Engineer: The target is 7,8-dihydroneopterin aldolase from a Saprospiraceae bacterium: MVTIALKGMRFHSFHGYYAEEQSVGNNYEVDVIIQTELDLHTLSDDLTNTINYETIYGICKDRMIKPVRLIETVAKSILDDLCGLPEVAHCKISIRKMNPLLGGLVDYALVEMQS

The starting minibinder is: GVAEAEIRVVSVRREGGEVRAEARFEDEDNSLTLEVTVDDDVSEEQLIALAKKLASAFLANILRS

Computed backbone of the complex, before any changes:
């Protein structure tokens, strides 16, 4: 089993319920963790040809660009899209809203989902 | 900005039957970490080569978008 994590994808996106979030936007960081059943010893050269890197990043980008009210909805959509990829046996998505307005100093608010 | 992103393998670790490689790449707008973990007996050279290939593929995709 091979686990591949792409961490620190950054987006400035306009998700959120509140008007300020929808007009000013927030900075988000996205991590994706994918598990595949490919055998590295037997298929190591094929692993880079089998993993659809353009689709993985593109899924995250496309979902982060389209504003929605609940970031949980974005996370679920990304998770469902990633789990639909043929090479993916398990996936996990983490989305951090950086420096959120919560009435205090908070580094980020995290939404995390896994298959 | 920064002319070209640089891919650098920053760690390779073997723990509890797992081998993990970490590669980082960064440009003006991106700072990404790629981690590859294999729960099988693979050489560190193979894992480093794989991590570099994967990081290069992701970077090429990001730069095209």
């Amino acid at each position: 089993m091979v686990t591949i994590a792409l961490k620190g994808m950054r987006f400035h996106s306009f998700h959120g319920y509140y008007a300020e979030e929808q007009s000013v936007g927030n900075n988000y960081e996205v991590d994706v963790i994918i598990q595949t059943e490919l055998d590295l010893h037997t298929l190591s050269d094929d692993l880079t040809n089998t993993i659809n890197y353009e689709t993985i990043y593109g899924i995250c980008k496309d979902r982060m660009i389209k504003p929605v009210r609940l970031i949980e909805t974005v996370a679920k959509s990304i998770l469902d899209d990633l789990c639909g990829l043929p090479e993916v046996a398990h996936c996990k998505i983490s989305i951090r809203k950086m420096n959120p307005l919560l009435g205090g100093l908070v580094d980020y608010a995290l939404v995390e989902m896994q298959s | 900005g920064v002319a070209e992103a640089e891919i650098r393998v920053v760690s390779v670790r073997r723990e509890g039957g797992e081998v993990r490689a970490e590669a980082r790449f960064e440009d003006e707008d991106n700072s990404l970490t790629l981690e590859v973990t294999v729960d099988d007996d693979v050489s560190e050279e193979q894992l480093i080569a794989l991590a570099k290939k994967l990081a290069s593929a992701f970077l090429a995709n990001i730069l095209r978008s």

Analyst: All structures and binding effects here are model predictions, so experiments might show something different.

Engineer: Would ordering glutamine in place of both Ala57 and Ser65 give me a better binder?

Analyst: No, a worse one is predicted. In the binder, helical Ala57 sits against target Tyr53, and terminal Ser65 against target Lys61. The variant has no reliable placement. Glutamine may crowd Tyr53, but either change could be responsible.

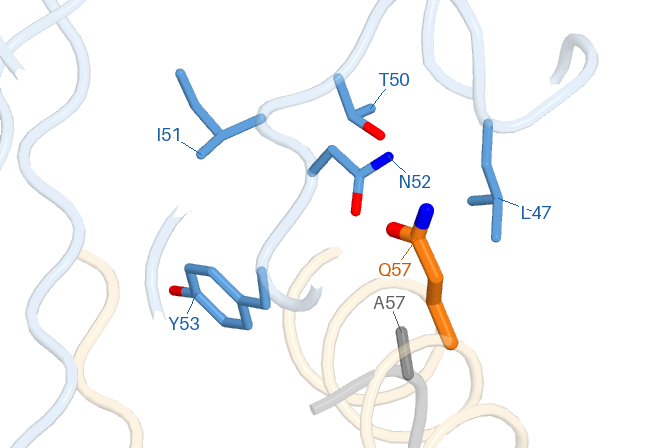
Glutamine in place of Ala57 near target Leu47 and Tyr53, with the old side chain gray, the new one orange and target residues blue. Throughout, dashed lines are the polar contacts of just the one model drawn; the description keeps to bonds found in a majority of the models.

Engineer: Is weaker binding predicted with glutamate in place of Val38?

Analyst: Yes, much weaker binding is predicted. Val38, on the binder's third strand, nestles against target Val2 and Leu40. With glutamate the docking becomes uncertain, probably because a charge suits that greasy patch poorly.

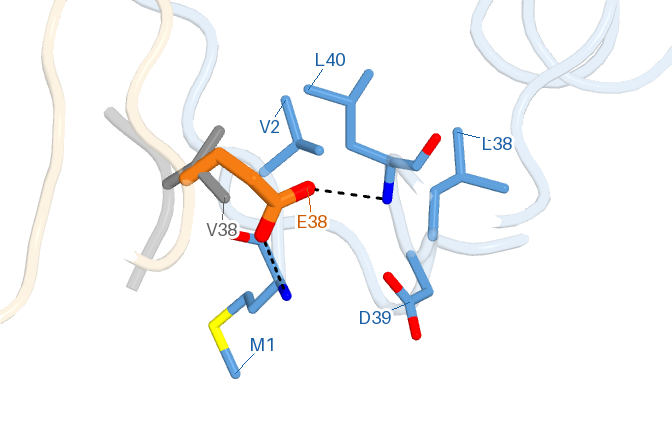
Glutamate in place of Val38, with target Val2 and Leu40.

Engineer: Does the variant with asparagine in place of Asp40 bind less well?

Analyst: No, about as well, by prediction. This binder loop residue only grazes target His41, and asparagine makes no lasting contact, so the charge seems dispensable. The working design is still the starting one.

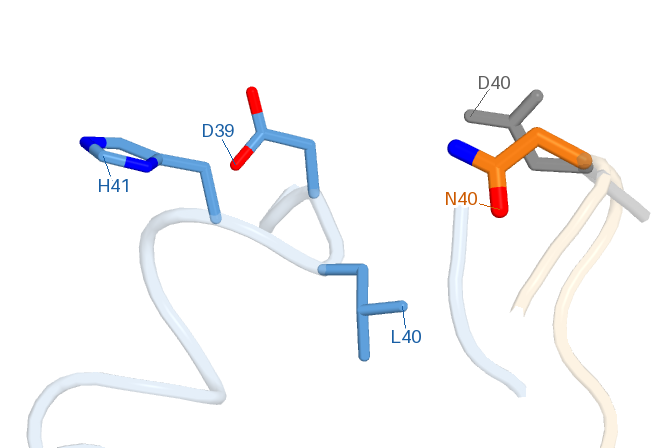
Asparagine in place of Asp40, with target Asp39 and His41.

Engineer: Tighter or looser with methionine in place of Leu54 and asparagine in place of Phe58?

Analyst: Far looser, as modelled. From the binder's helix, Leu54 meets target Ile4 and Tyr53, while Phe58 meets target Leu6, Tyr53 and Ile56. No dependable complex emerges. Polar asparagine in this hydrophobic area is a plausible cause, though methionine may contribute.

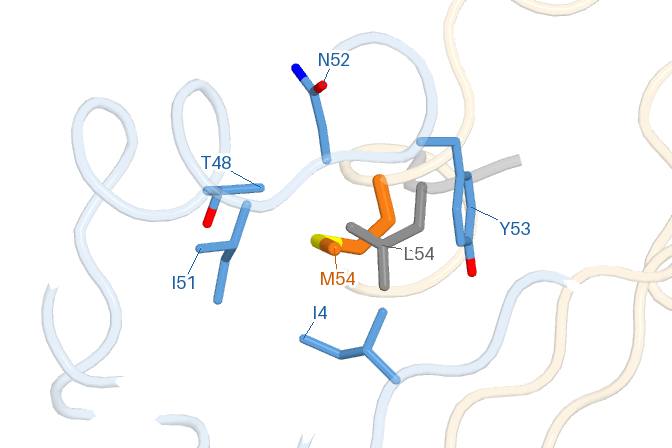
Methionine in place of Leu54, with target Ile4 and Tyr53.

Engineer: Would threonine in place of Ile62 and asparagine in place of Arg64 give me a better binder?

Analyst: No, a predicted equivalent. The helix end loses Ile62's contact with target Tyr57 and Arg64's salt bridge to target Glu54. Other contacts rearrange, with binder Leu34 and Glu35 reaching target Tyr53, which may compensate. Neither change is kept.

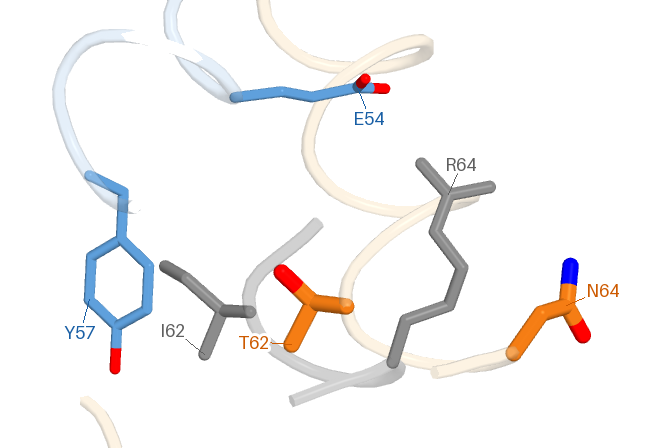
Threonine in place of Ile62 and asparagine in place of Arg64, with target Glu54 and Tyr57.

Engineer: Is weaker binding expected from serine in place of Leu32 and glycine in place of Asn61?

Analyst: No, better binding is expected, and both join the working design. Leu32 on the strand lies against target Leu6, Gly8 and Met9, and Asn61 on the helix against target Glu54 and Tyr57. Their replacements only brush these, while binder Phe25, Phe58 and Ser65 gain contacts with target Leu6, Ile4 and Tyr57 respectively. Less bulk may improve the seating, though neither change is isolated.

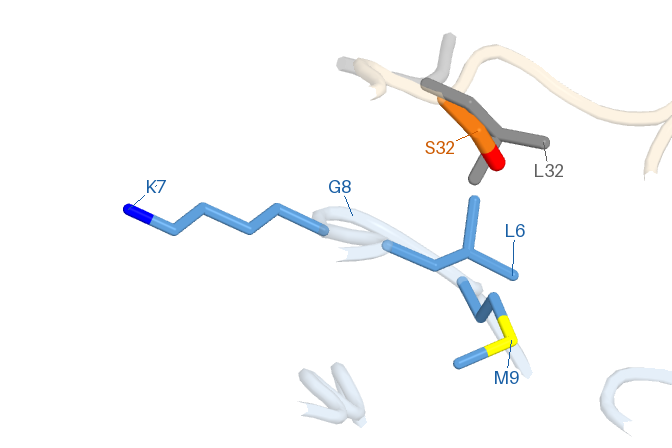
Serine in place of Leu32, with target Leu6, Gly8 and Met9.

Engineer: Does phenylalanine in place of both Leu34 and Ile62 weaken predicted binding?

Analyst: Yes, greatly, in the prediction. Leu34 on the strand skims target Ile4 and Ala5, and Ile62 rests on target Tyr57. The variant finds no convincing position, perhaps because one or both rings lack room.

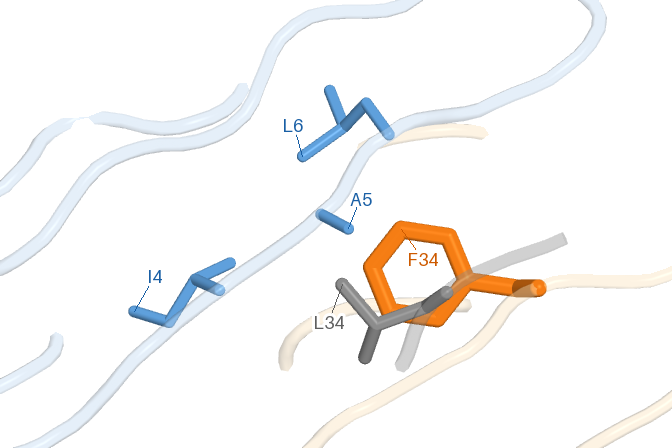
Phenylalanine in place of Leu34, with target Ile4, Ala5 and Leu6.

Engineer: Tighter or looser with valine in place of Phe58?

Analyst: Predicted tighter, so valine is carried forward. It keeps target Leu6 and Tyr53 while giving up target Ile4 and Ile56. Those losses don't explain a gain, but a compact hydrophobic group may fit more comfortably.

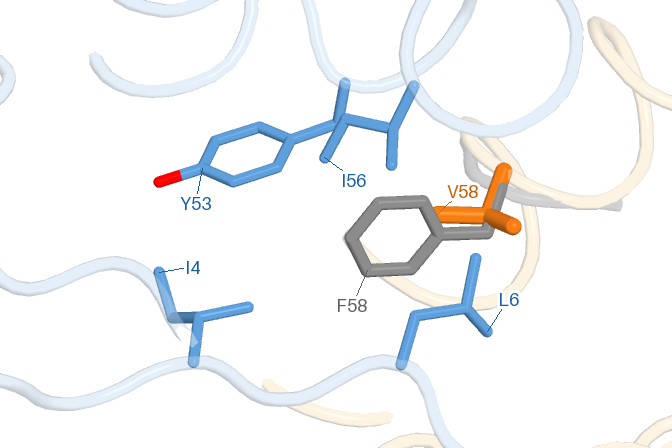
Valine in place of Phe58, with target Ile4, Leu6, Tyr53 and Ile56.

Engineer: Would ordering lysine in place of Glu35 get me a better binder?

Analyst: No, a far worse one is predicted. Glu35 pairs its backbone with target Ala5 and forms a salt bridge to target Lys7. Lysine leaves the binding mode unresolved, likely because attraction turns into repulsion beside the paired strands.

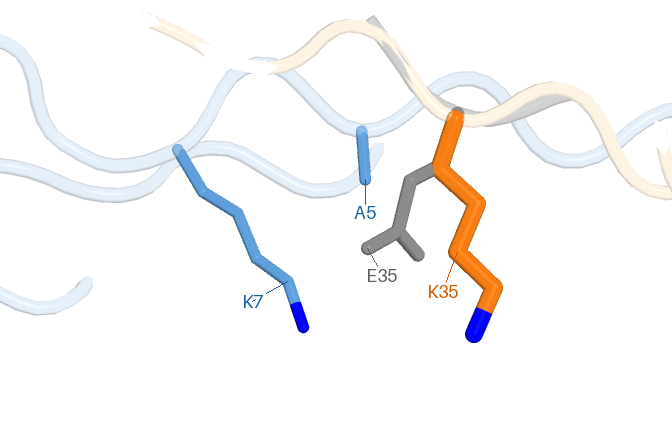
Lysine in place of Glu35, with target Ala5 and Lys7.

Engineer: Is weaker binding predicted with leucine in place of Phe25 and lysine in place of Gln46?

Analyst: No, better binding is predicted, and the working design takes both. Position 25, on the binder's second strand, lets go of target Leu6, and helical position 46 eases off target Leu40. Binder Leu50 gains contact with target Leu47, which may help, but the credit can't be divided.

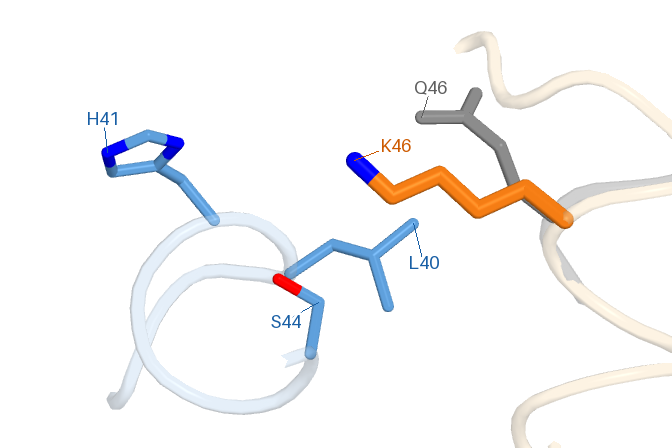
Lysine in place of Gln46, with target Leu40, His41 and Ser44.

Engineer: Does the variant with histidine in place of Leu34 and glutamine in place of Leu50 bind less well?

Analyst: Yes, far less well in the model, with no trustworthy docking. Leu34 lies near target Ile4 and Ala5, and Leu50 against target Leu47. Both replacements bring polarity to hydrophobic surfaces, so either could be the cause.

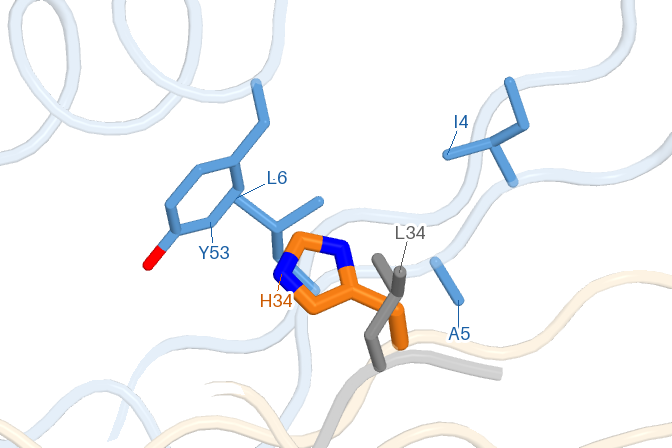
Histidine in place of Leu34, with target Ile4, Ala5 and Tyr53.

Engineer: Tighter or looser with arginine in place of Glu35 and asparagine in place of Arg64?

Analyst: Much looser, by prediction. The changes remove the charges that pair with target Lys7 and Glu54, and the placement becomes unreliable. I suspect arginine, since lysine there is damaging alone, whereas asparagine at 64 was tolerated in an earlier pair.

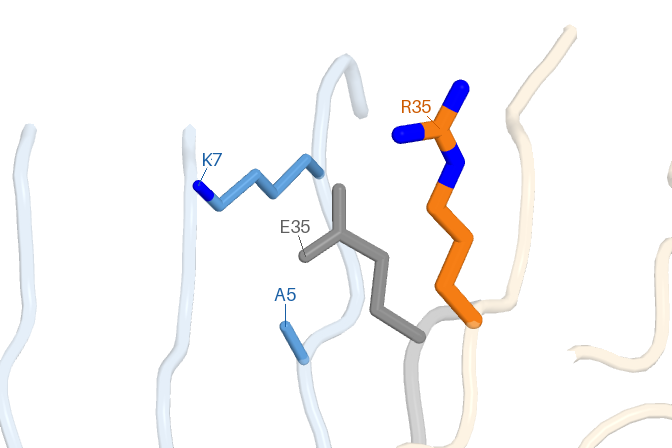
Arginine in place of Glu35, with target Ala5 and Lys7.

Engineer: Would isoleucine in place of Leu54 give me a better binder?

Analyst: Yes, a better one is predicted, and it becomes the working design. Both residues touch target Ile4 and Tyr53, so the contacts don't explain the gain. Branching nearer the backbone may suit the space.

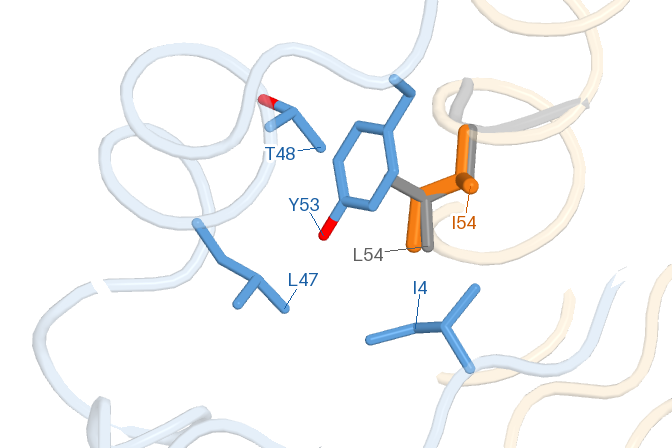
Isoleucine in place of Leu54, with target Ile4 and Tyr53.

Engineer: Is weaker binding expected from phenylalanine in place of Leu50 and valine in place of Ile54?

Analyst: No, comparable binding is expected. The ring adds target Leu38 and Leu43 to Leu40 and Leu47, while valine keeps target Tyr53 but loses Ile4. Neither is adopted.

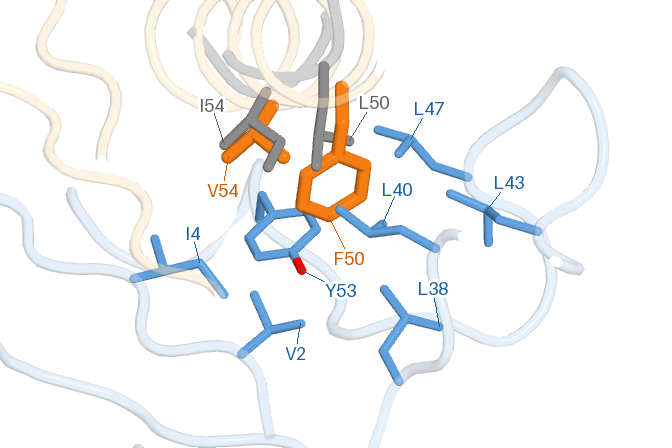
Phenylalanine in place of Leu50 and valine in place of Ile54, with target Ile4, Leu40, Leu47 and Tyr53.

Engineer: Does valine in place of Ile54 weaken modelled binding on its own?

Analyst: No, predicted binding is about level. Valine again loses target Ile4, which binder Val36 now reaches, possibly compensating as other contacts shift. This suggests the phenylalanine adds little too. Ile54 stays.

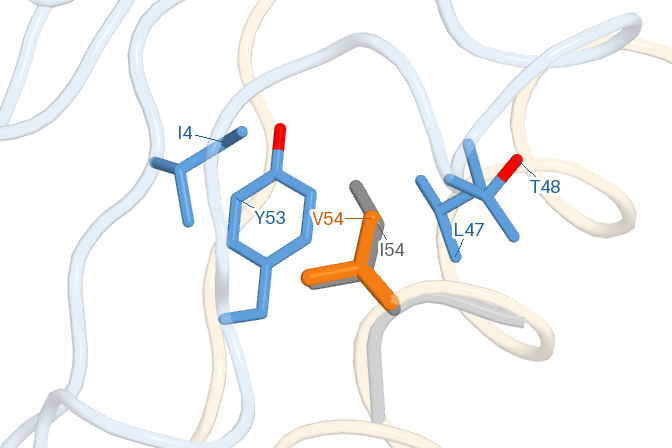
Valine in place of Ile54, with target Ile4 and Tyr53.

Engineer: Tighter or looser with serine in place of Asp41 and phenylalanine in place of Leu50?

Analyst: Neither, really, as computed. Loop position 41 grazes target His41 either way. The ring trades target Leu47 for Leu43, and binder Asp39 loses its hold on target Met1. The working design is unchanged.

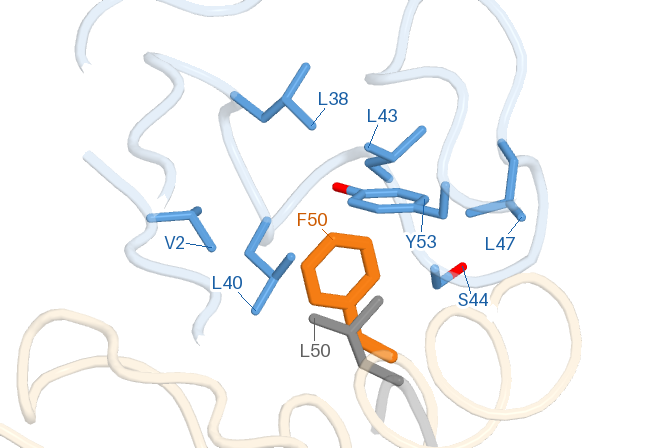
Phenylalanine in place of Leu50, with target Leu40, Leu43 and Leu47.

Engineer: Would ordering glutamate in place of Val58 get me a better binder?

Analyst: No, a much worse one is predicted. Glutamate leaves target Tyr53 and hydrogen-bonds to the backbone of target Ile56 and Tyr57. The binder shifts, losing contacts with target Arg10 and Leu47. The new bonds probably can't repay burying a charge.

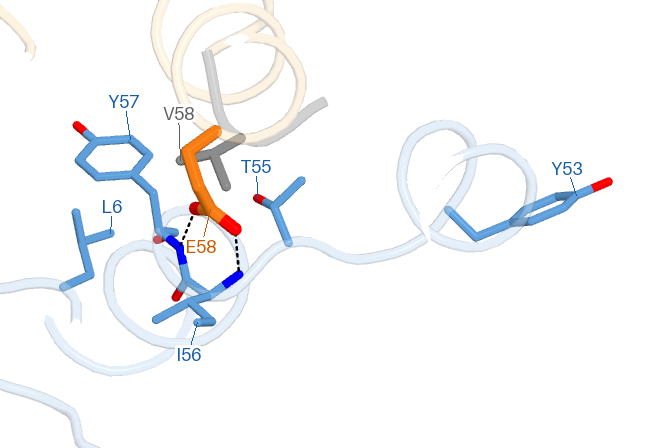
Glutamate in place of Val58, with target Leu6, Tyr53, Ile56 and Tyr57.

Engineer: Is weaker binding predicted with arginine in place of Ala60 and asparagine in place of Ser65?

Analyst: No, similar binding is predicted, and neither is kept. Ala60 on the helix has no stable partner, whereas arginine forms a salt bridge to target Glu54. Asparagine sits more lightly on target Tyr57 than serine does. The effects may cancel, or both be small.

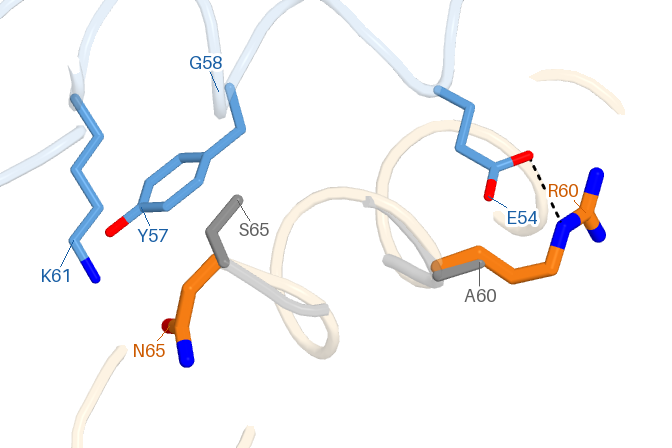
Arginine in place of Ala60 and asparagine in place of Ser65, with target Glu54, Tyr57 and Lys61.

Engineer: Which design comes out best?

Analyst: The one carrying Leu25, Ser32, Lys46, Ile54, Val58 and Gly61, with a confidently modelled interface and far better predicted binding than the start: GVAEAEIRVVSVRREGGEVRAEARLEDEDNSSTLEVTVDDDVSEEKLIALAKKIASAVLAGILRS

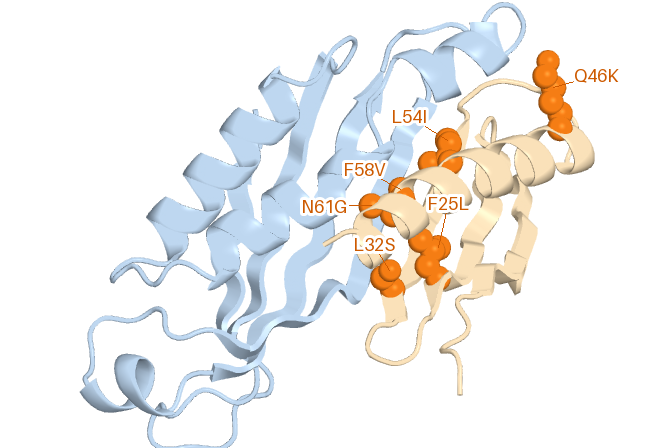
The final complex, with the target pale blue, the binder pale orange and side chains that differ from the start as orange spheres.

Engineer: What does this target want from a binder?

Analyst: The predictions favor an edge strand whose Thr33, Glu35, Thr37 and Asp39 pair through their backbones with target Lys7, Ala5, Thr3 and Met1. They favor glutamate at binder position 35, facing target Lys7, and hydrophobic Val38 against target Val2 and Leu40.

On the binder's helix, they favor leucine or phenylalanine at 50, isoleucine or valine at 54, and valine at 58, covering target Leu47, Ile4, Leu6 and Tyr53. Small residues at 32 and 61 are favored as a pair, as are Leu25 and Lys46. Binder positions 40 and 41, and the salt bridges to target Glu54, appear less important.

They disfavor positive charge at binder position 35 and negative charge at 38 or 58. Rings at 34, glutamine at 50 or 57, and asparagine at 58 also look risky, though each appears only alongside another change.